# Tuning a minibinder against a methyltransferase DNA-binding domain

Our target was a bacterial methylated-DNA-[protein]-cysteine S-methyltransferase DNA binding domain-containing protein.

Target sequence: MNFYERVYELVRRIPAGKCASYGQLALMLGNPRASRAVGYAMRACRTPGVPCHRVVRADGSTTPAFGPGVQRAMLEAEGVPFTADGRVELGGCRWDGA

Starting binder: DPLEEYLEIFPMMVRVRFREFLEALRRIKEEGSGKSEEEIREAYRNFIRNFVRDAREDLKDFLEFLREQ

Co-folded model of the target and the binder:
Amino acid sequence: MNFYERVYELVRRIPAGKCASYGQLALMLGNPRASRAVGYAMRACRTPGVPCHRVVRADGSTTPAFGPGVQRAMLEAEGVPFTADGRVELGGCRWDGA
Amino acid sequence: DPLEEYLEIFPMMVRVRFREFLEALRRIKEEGSGKSEEEIREAYRNFIRNFVRDAREDLKDFLEFLREQ
């Protein structure tokens, strides 16, 4: 299974209402230095059923790759908490990898 | 194998950056028929700049990972 496929398989496991950071996924894939590559996979995500919107930066910031405010709207609909400055509050929703 | 992972990762970066470049060009075409040749040149410069930066950072991350093995 290539790197792309491994990333998407892992992201499929993130439940609604939970989030993971790029670095968290890179660590789980066995290369903690690969967080940028996880980001490429998220920006290239076109596979149906892969909840790429549940992946955010380590500081909880979202990406405009989904369109302005789209990722936040999707996460809020799933019950993900946001801080006053518009970041995901990862302490309240971080996926534990199960 | 870290080398095999890097060989998978680099083509991903190429694909993502090239798509973003093409989308930027489409946006320039759609937003203004009178947009200057300079806006197109700036899009090209930004693409090259971002491509080189990401290639350097990806290579740096790869070399650091090898050192940590």
């Amino acid at each position: 299974m290539n790197f792309y496929e491994r990333v998407y398989e892992l992201v499929r496991r993130i439940p609604a209402g939970k989030c993971a950071s790029y670095g968290q996924l890179a660590l789980m894939l066995g290369n903690p230095r690969a967080s940028r590559a996880v980001g490429y996979a998220m920006r290239a995500c076109r596979t149906p059923g892969v909840p790429c919107h549940r992946v955010v930066r380590a500081d909880g910031s979202t990406t405009p790759a989904f369109g302005p405010g789209v990722q936040r709207a999707m996460l809020e609909a799933e019950g993900v908490p946001f801080t006053a400055d518009g970041r995901v509050e990862l302490g309240g929703c971080r996926w534990d990898g199960a | 194998d870290p080398l095999e992972e890097y060989l998978e990762i680099f083509p991903m970066m190429v694909r993502v950056r090239f798509r973003e470049f093409l989308e930027a060009l489409r946006r320039i075409k759609e937003e203004g028929s009178g947009k200057s040749e300079e806006e197109i040149r700036e899009a090209y410069r930004n693409f090259i700049r971002n491509f080189v930066r990401d290639a350097r950072e990806d290579l740096k991350d790869f070399l650091e990972f090898l050192r940590e093995q």

All the structures and outcomes here were computed rather than measured, so real binding may differ.

## 1. V52I

We began with V52I, at a position in the binder's second helix that made no lasting contact with the target. Predicted affinity was much lower, and the binder could no longer be placed reliably. The contacts did not explain why, and the starting design remained our baseline.

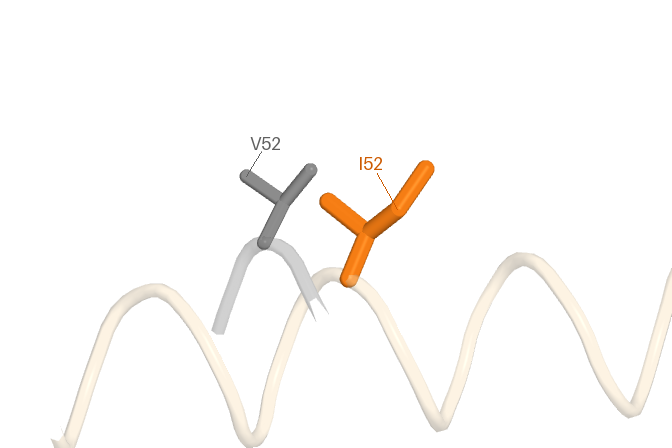
Binder change V52I laid onto the earlier pose, with the old side chain gray and the new one orange; target residues, blue in these close-ups, were too distant to draw. Dashes in these pictures mark polar contacts in a single prediction; some don't hold up in repeat predictions, and the text doesn't count them.

## 2. A43V

A43V enlarged another second-helix residue with no steady partner on the target. This was a better predicted binder and became the baseline. The valine found no partner either, while contacts shifted elsewhere: binder Y6 took over from E5 in hydrogen bonding to target N31. Any benefit was probably indirect.

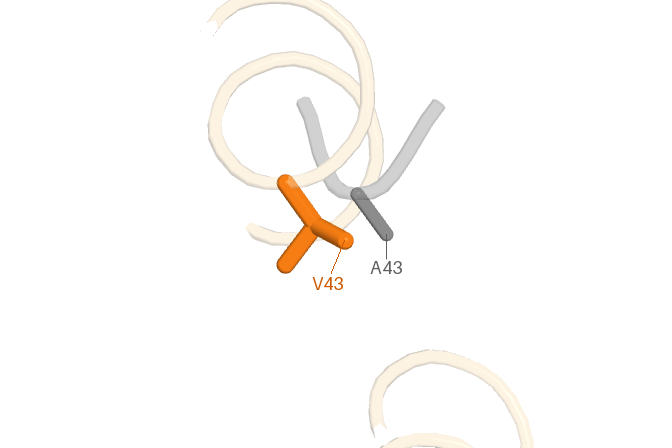
Binder change A43V, with no target residue near enough to show.

## 3. E5N, M13F and E57L

In the binder's first helix, E5 touched target F3 and formed a salt bridge with R6, while M13 lay against target A37 and Y40. In the second, E57 met target R36. Together, E5N, M13F and E57L were expected to hurt badly. No dependable binding position emerged. The lost salt bridge was one suspect, but this design could not separate the changes.

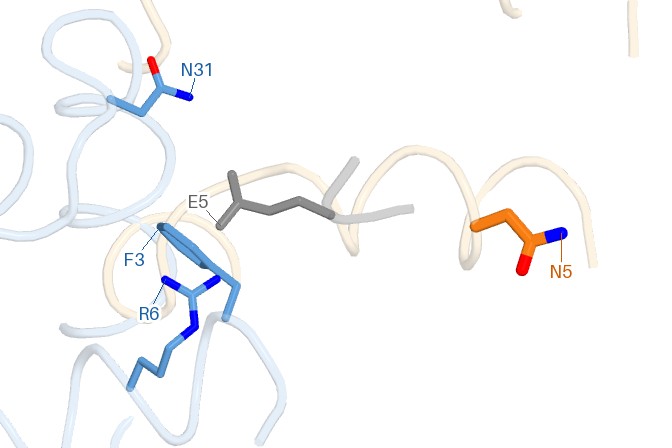
Binder change E5N on the earlier pose, beside target F3, R6 and N31.

## 4. D54L and E57K

D54L and E57K replaced two second-helix acids that contacted target R36, the former through a salt bridge. The result was a far poorer predicted binder with an uncertain placement. Removing one negative charge and reversing another plausibly made this surface unwelcoming to arginine.

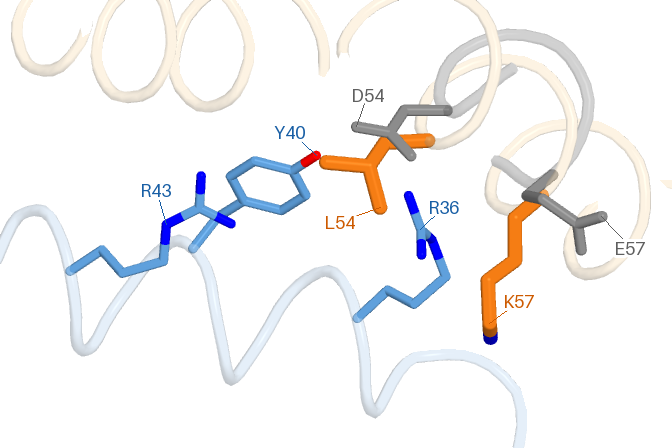
Binder changes D54L and E57K on the earlier pose, with target R36, Y40 and R43.

## 5. M12P

Back in the first helix, M12P replaced a methionine resting against target Y4. Predicted affinity was far lower, with no convincing complex. Proline lacks the backbone hydrogen that a helix needs, so it may have distorted the helix besides removing methionine's reach.

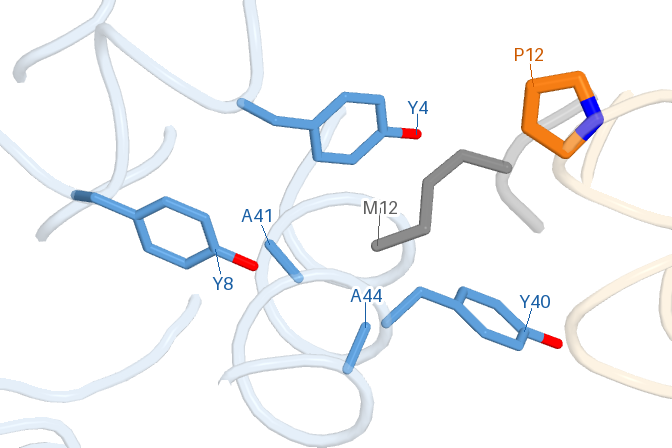
Binder change M12P on the earlier pose, near target Y4, Y8 and Y40.

## 6. I9M

I9M altered a first-helix residue that touched target F3 and made a backbone hydrogen bond with Y4. Predicted affinity was about the same, so the baseline kept isoleucine. Methionine preserved both interactions and also reached target A37, suggesting that a flexible hydrophobic chain of similar size could do the same job.

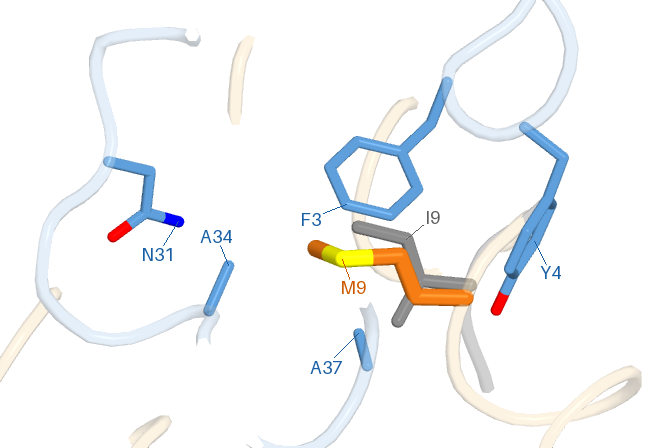
Binder change I9M among target F3, Y4 and A37.

## 7. M12I

M12I put isoleucine in place of the methionine beside target Y4. This change was expected to hurt greatly, and it left the binder's position unresolved. Hydrophobicity alone was apparently insufficient here; methionine's long, unbranched shape may have mattered too.

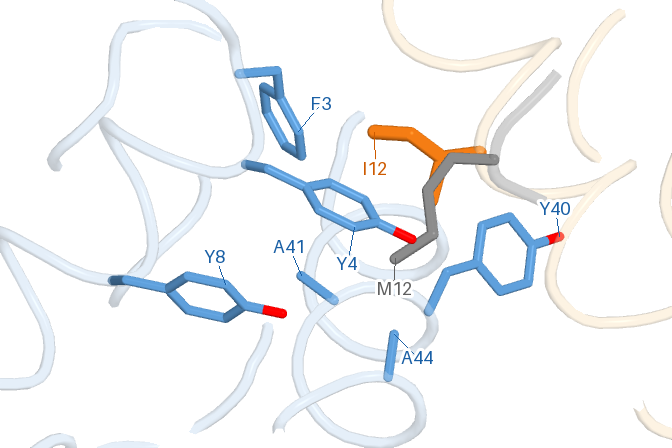
Binder change M12I near target F3, Y4 and Y40.

## 8. E5I and E68L

E5I and E68L made two acids hydrophobic, one near each end of the binder. They had formed salt bridges with target R6 and R33, respectively. Predicted affinity came out much lower. There was no trustworthy pose to inspect, but neither replacement could pair with arginine's charge, a likely cost.

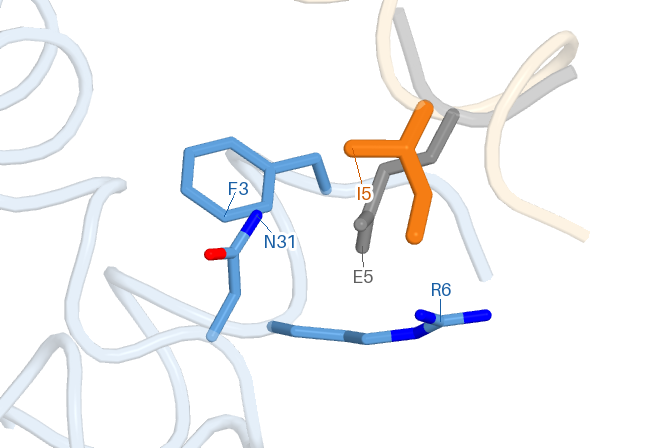
Binder change E5I with target F3, R6 and N31.

## 9. I9Y

With I9Y, an aromatic ring replaced the isoleucine next to target F3 and Y4. This made a much poorer predicted binder, with no settled place on the target. Since methionine had been tolerated, tyrosine's rigid bulk or its hydroxyl was the probable difficulty.

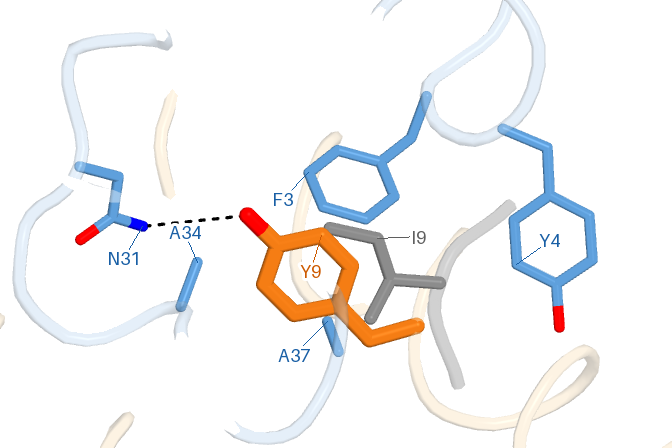
Binder change I9Y among target F3, Y4 and A37.

## 10. E8D and E64M

E8D shortened a first-helix acid that touched target N2 and hydrogen bonded to the backbone of F3. E64M replaced a second-helix acid lying against target R33. Predicted affinity was essentially unchanged, and neither change was kept. Aspartate retained the old interactions and added contact with the target's F3 and Y4, while methionine still met R33. Both seemed adequate substitutes, although opposing effects could have cancelled.

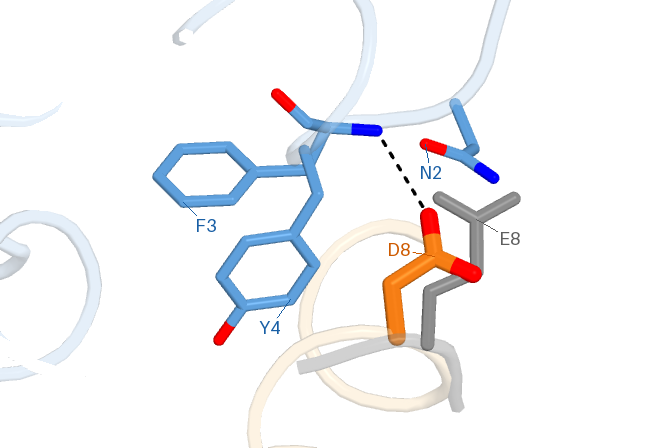
Binder change E8D beside target N2, F3 and Y4.

## 11. M12K, R19E and R53D

Here M12K put a charge on the binder's contact with target Y4, R19E reversed a first-helix charge near target R46, and R53D reversed a second-helix charge with no steady partner. The combination was expected to hurt severely, and no reliable complex formed in the prediction. Given the earlier sensitivity of binder M12, lysine may have masked any relief of repulsion near target R46.

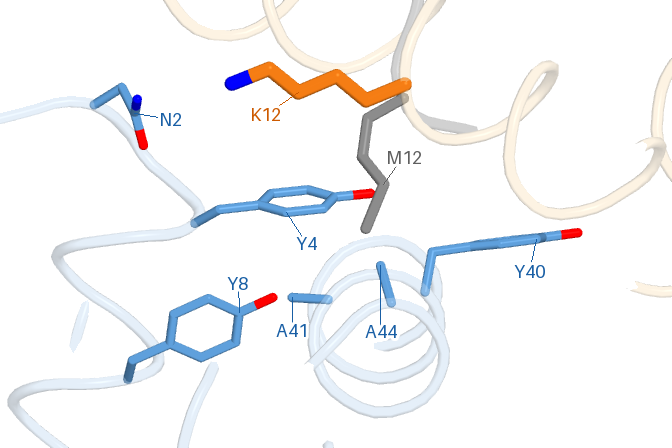
Binder change M12K near target N2, Y4 and Y40.

## 12. F65H

F65H exchanged rings late in the second helix, where phenylalanine leaned on target N31 and R33. Predicted affinity was higher, giving us a new baseline. Histidine gave up target R33 but stayed against N31 and hydrogen bonded to it, as binder E5 now did again. A polar ring probably suited that amide better than a purely hydrophobic one.

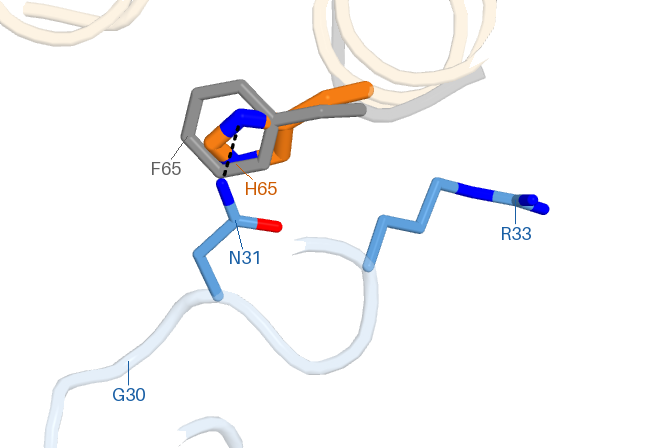
Binder change F65H with target G30, N31 and R33.

## 13. E5Q

E5Q kept the shape but removed the charge of the glutamate contacting target F3, R6 and N31. The design was a far poorer predicted binder. Glutamine still touched target F3 and hydrogen bonded to N31, but the R6 salt bridge vanished, and binder I9 lost contact with target Y40. That pointed to the charge as important, consistent with both earlier designs that neutralized it.

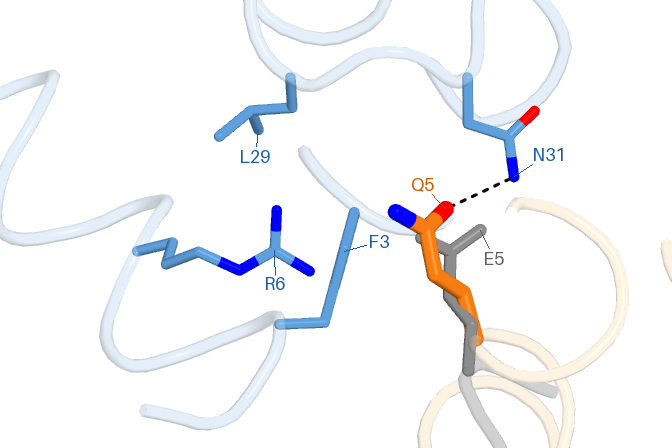
Binder change E5Q beside target F3, R6 and N31.

## 14. L7R, S36A and V52I

This design combined L7R in the first helix, S36A in the loop and V52I in the second helix. None of the old residues consistently touched the target. Predicted affinity was lower. The replacements made no lasting contacts either, so the interface offered no explanation. V52I had been unfavorable alone, but its share here was unknown.

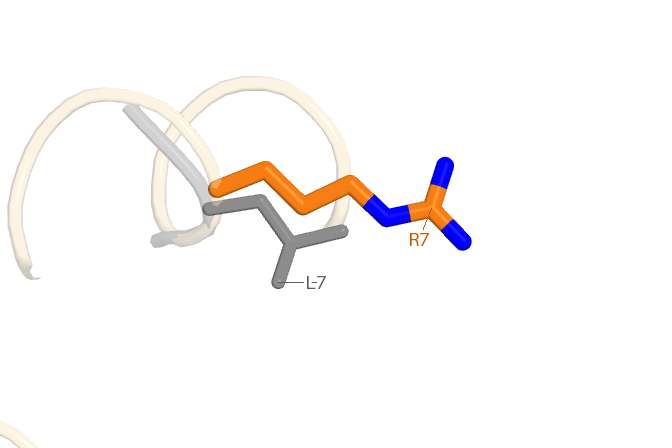
Binder change L7R, with no target residue within drawing range.

## 15. M12N

By now binder M12 lay against both Y4 and Y40 of the target, and M12N made it shorter and polar. The change was expected to hurt. Asparagine held on to target Y4 but lost Y40, again suggesting that methionine's length and nonpolar surface suited these rings.

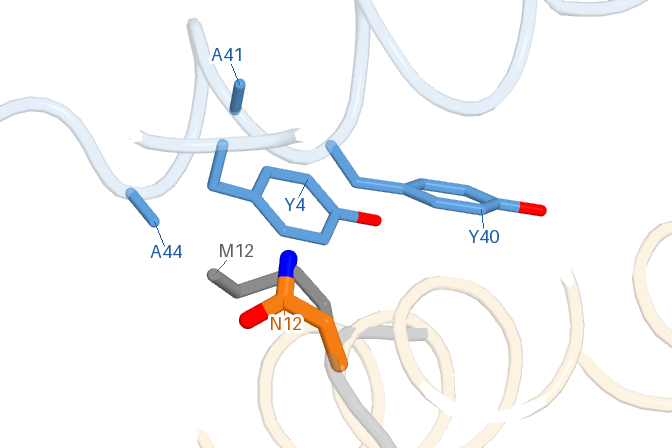
Binder change M12N with target Y4, Y40, A41 and A44.

## 16. M12P, M13A and H65E

M12P and M13A replaced both methionines touching target Y40, while H65E replaced the histidine bonded to target N31. Predicted affinity was far lower, and the binding arrangement became uncertain. Proline might have been enough, judging from its effect alone, so we learned little about the other changes.

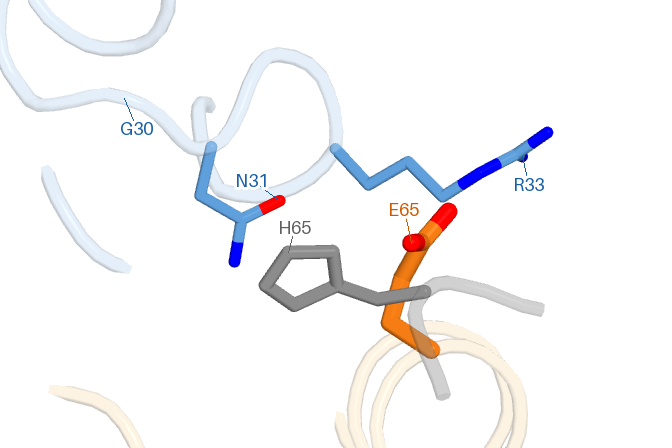
Binder change H65E on the earlier pose, near target G30, N31 and R33.

## 17. E68I

E68I removed the second-helix acid that formed a salt bridge with target R33. This gave a poorer predicted binder. Isoleucine found no steady partner, and binder V16 lost contact with target Y40. Binder E64 picked up a salt bridge to R33, but apparently could not make up the difference.

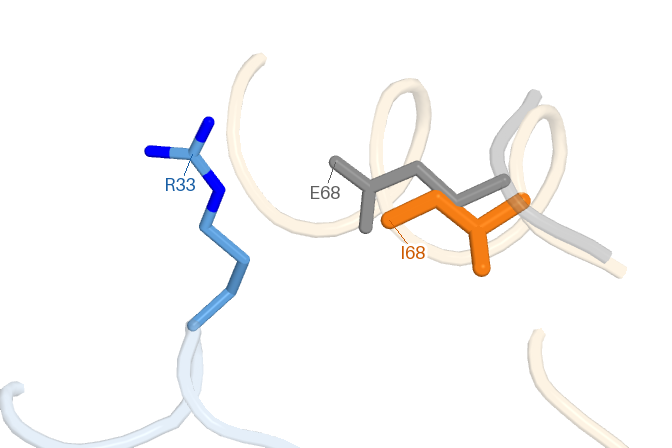
Binder change E68I beside target R33.

## 18. P11E, Y44F and I48L

P11E in the first helix came with Y44F and I48L in the second, all at positions without persistent target contacts. Together they were expected to help, and all three entered the baseline. The new residues also stayed off the interface, but binder E57 and E64 gained salt bridges to target R36 and R33, respectively. Removing proline may have steadied the helix, or the other changes may have improved internal packing.

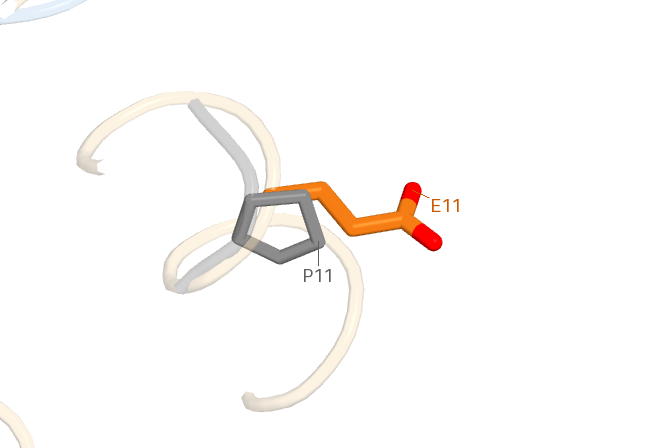
Binder change P11E, with no target residue close enough to appear.

## 19. R17L and E57D

R17L removed a first-helix positive charge near target R43, and E57D shortened the acid paired with target R36. Predicted affinity was higher, and both changes were kept. Leucine only grazed R43, aspartate preserved the salt bridge, and binder D54 gained a hydrogen bond to target Y40. Reduced repulsion was a plausible reason, though neither change was tested alone.

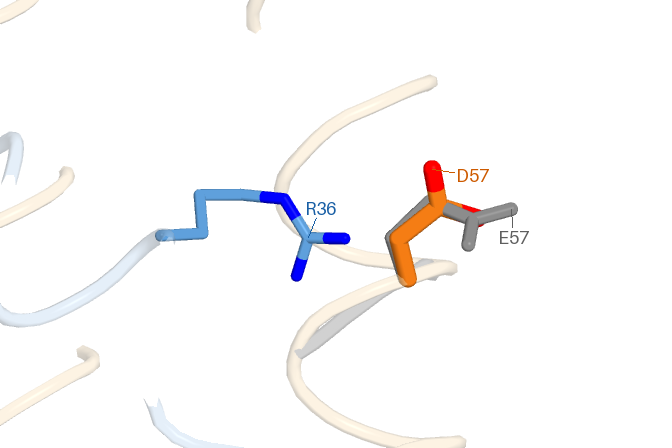
Binder change E57D beside target R36.

## What the predictions favored

Design 19 was the best overall, with far higher predicted affinity than the start. It carried P11E, R17L, A43V, Y44F, I48L, E57D and F65H.

Final sequence: DPLEEYLEIFEMMVRVLFREFLEALRRIKEEGSGKSEEEIREVFRNFLRNFVRDARDDLKDFLEHLREQ

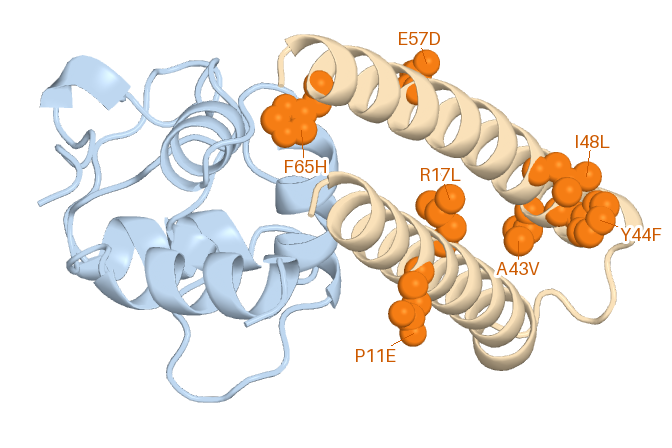
The whole final complex, with the target pale blue, the binder pale orange and side chains that differ from the start as orange spheres.

So what did this target want? The predictions favored a hydrophobic strip, binder I9, M12, M13 and V16, across target F3, Y4, A37 and Y40. Position 9 accepted isoleucine or methionine, while position 12 preferred methionine to every replacement tried.

Around that strip, they favored acids facing the target's arginines. Binder E5 paired with target R6, E20 with R43, D57 and D58 with R36, and E68 with R33, while binder D61 also reached R36. Single changes supported E5 and E68 most directly. Polar partners completed the surface, with binder H65 hydrogen bonding to target N31, and binder D54 and D58 to target Y40. Positions away from the interface also mattered, in both directions.

The things to avoid, by these predictions, were neutralizing binder E5 or E68, putting tyrosine at position 9, and putting proline, a branched chain or a short polar one at position 12. Less certainly, because the evidence came from combined changes, they also argued against positive charges facing target R36 and R43.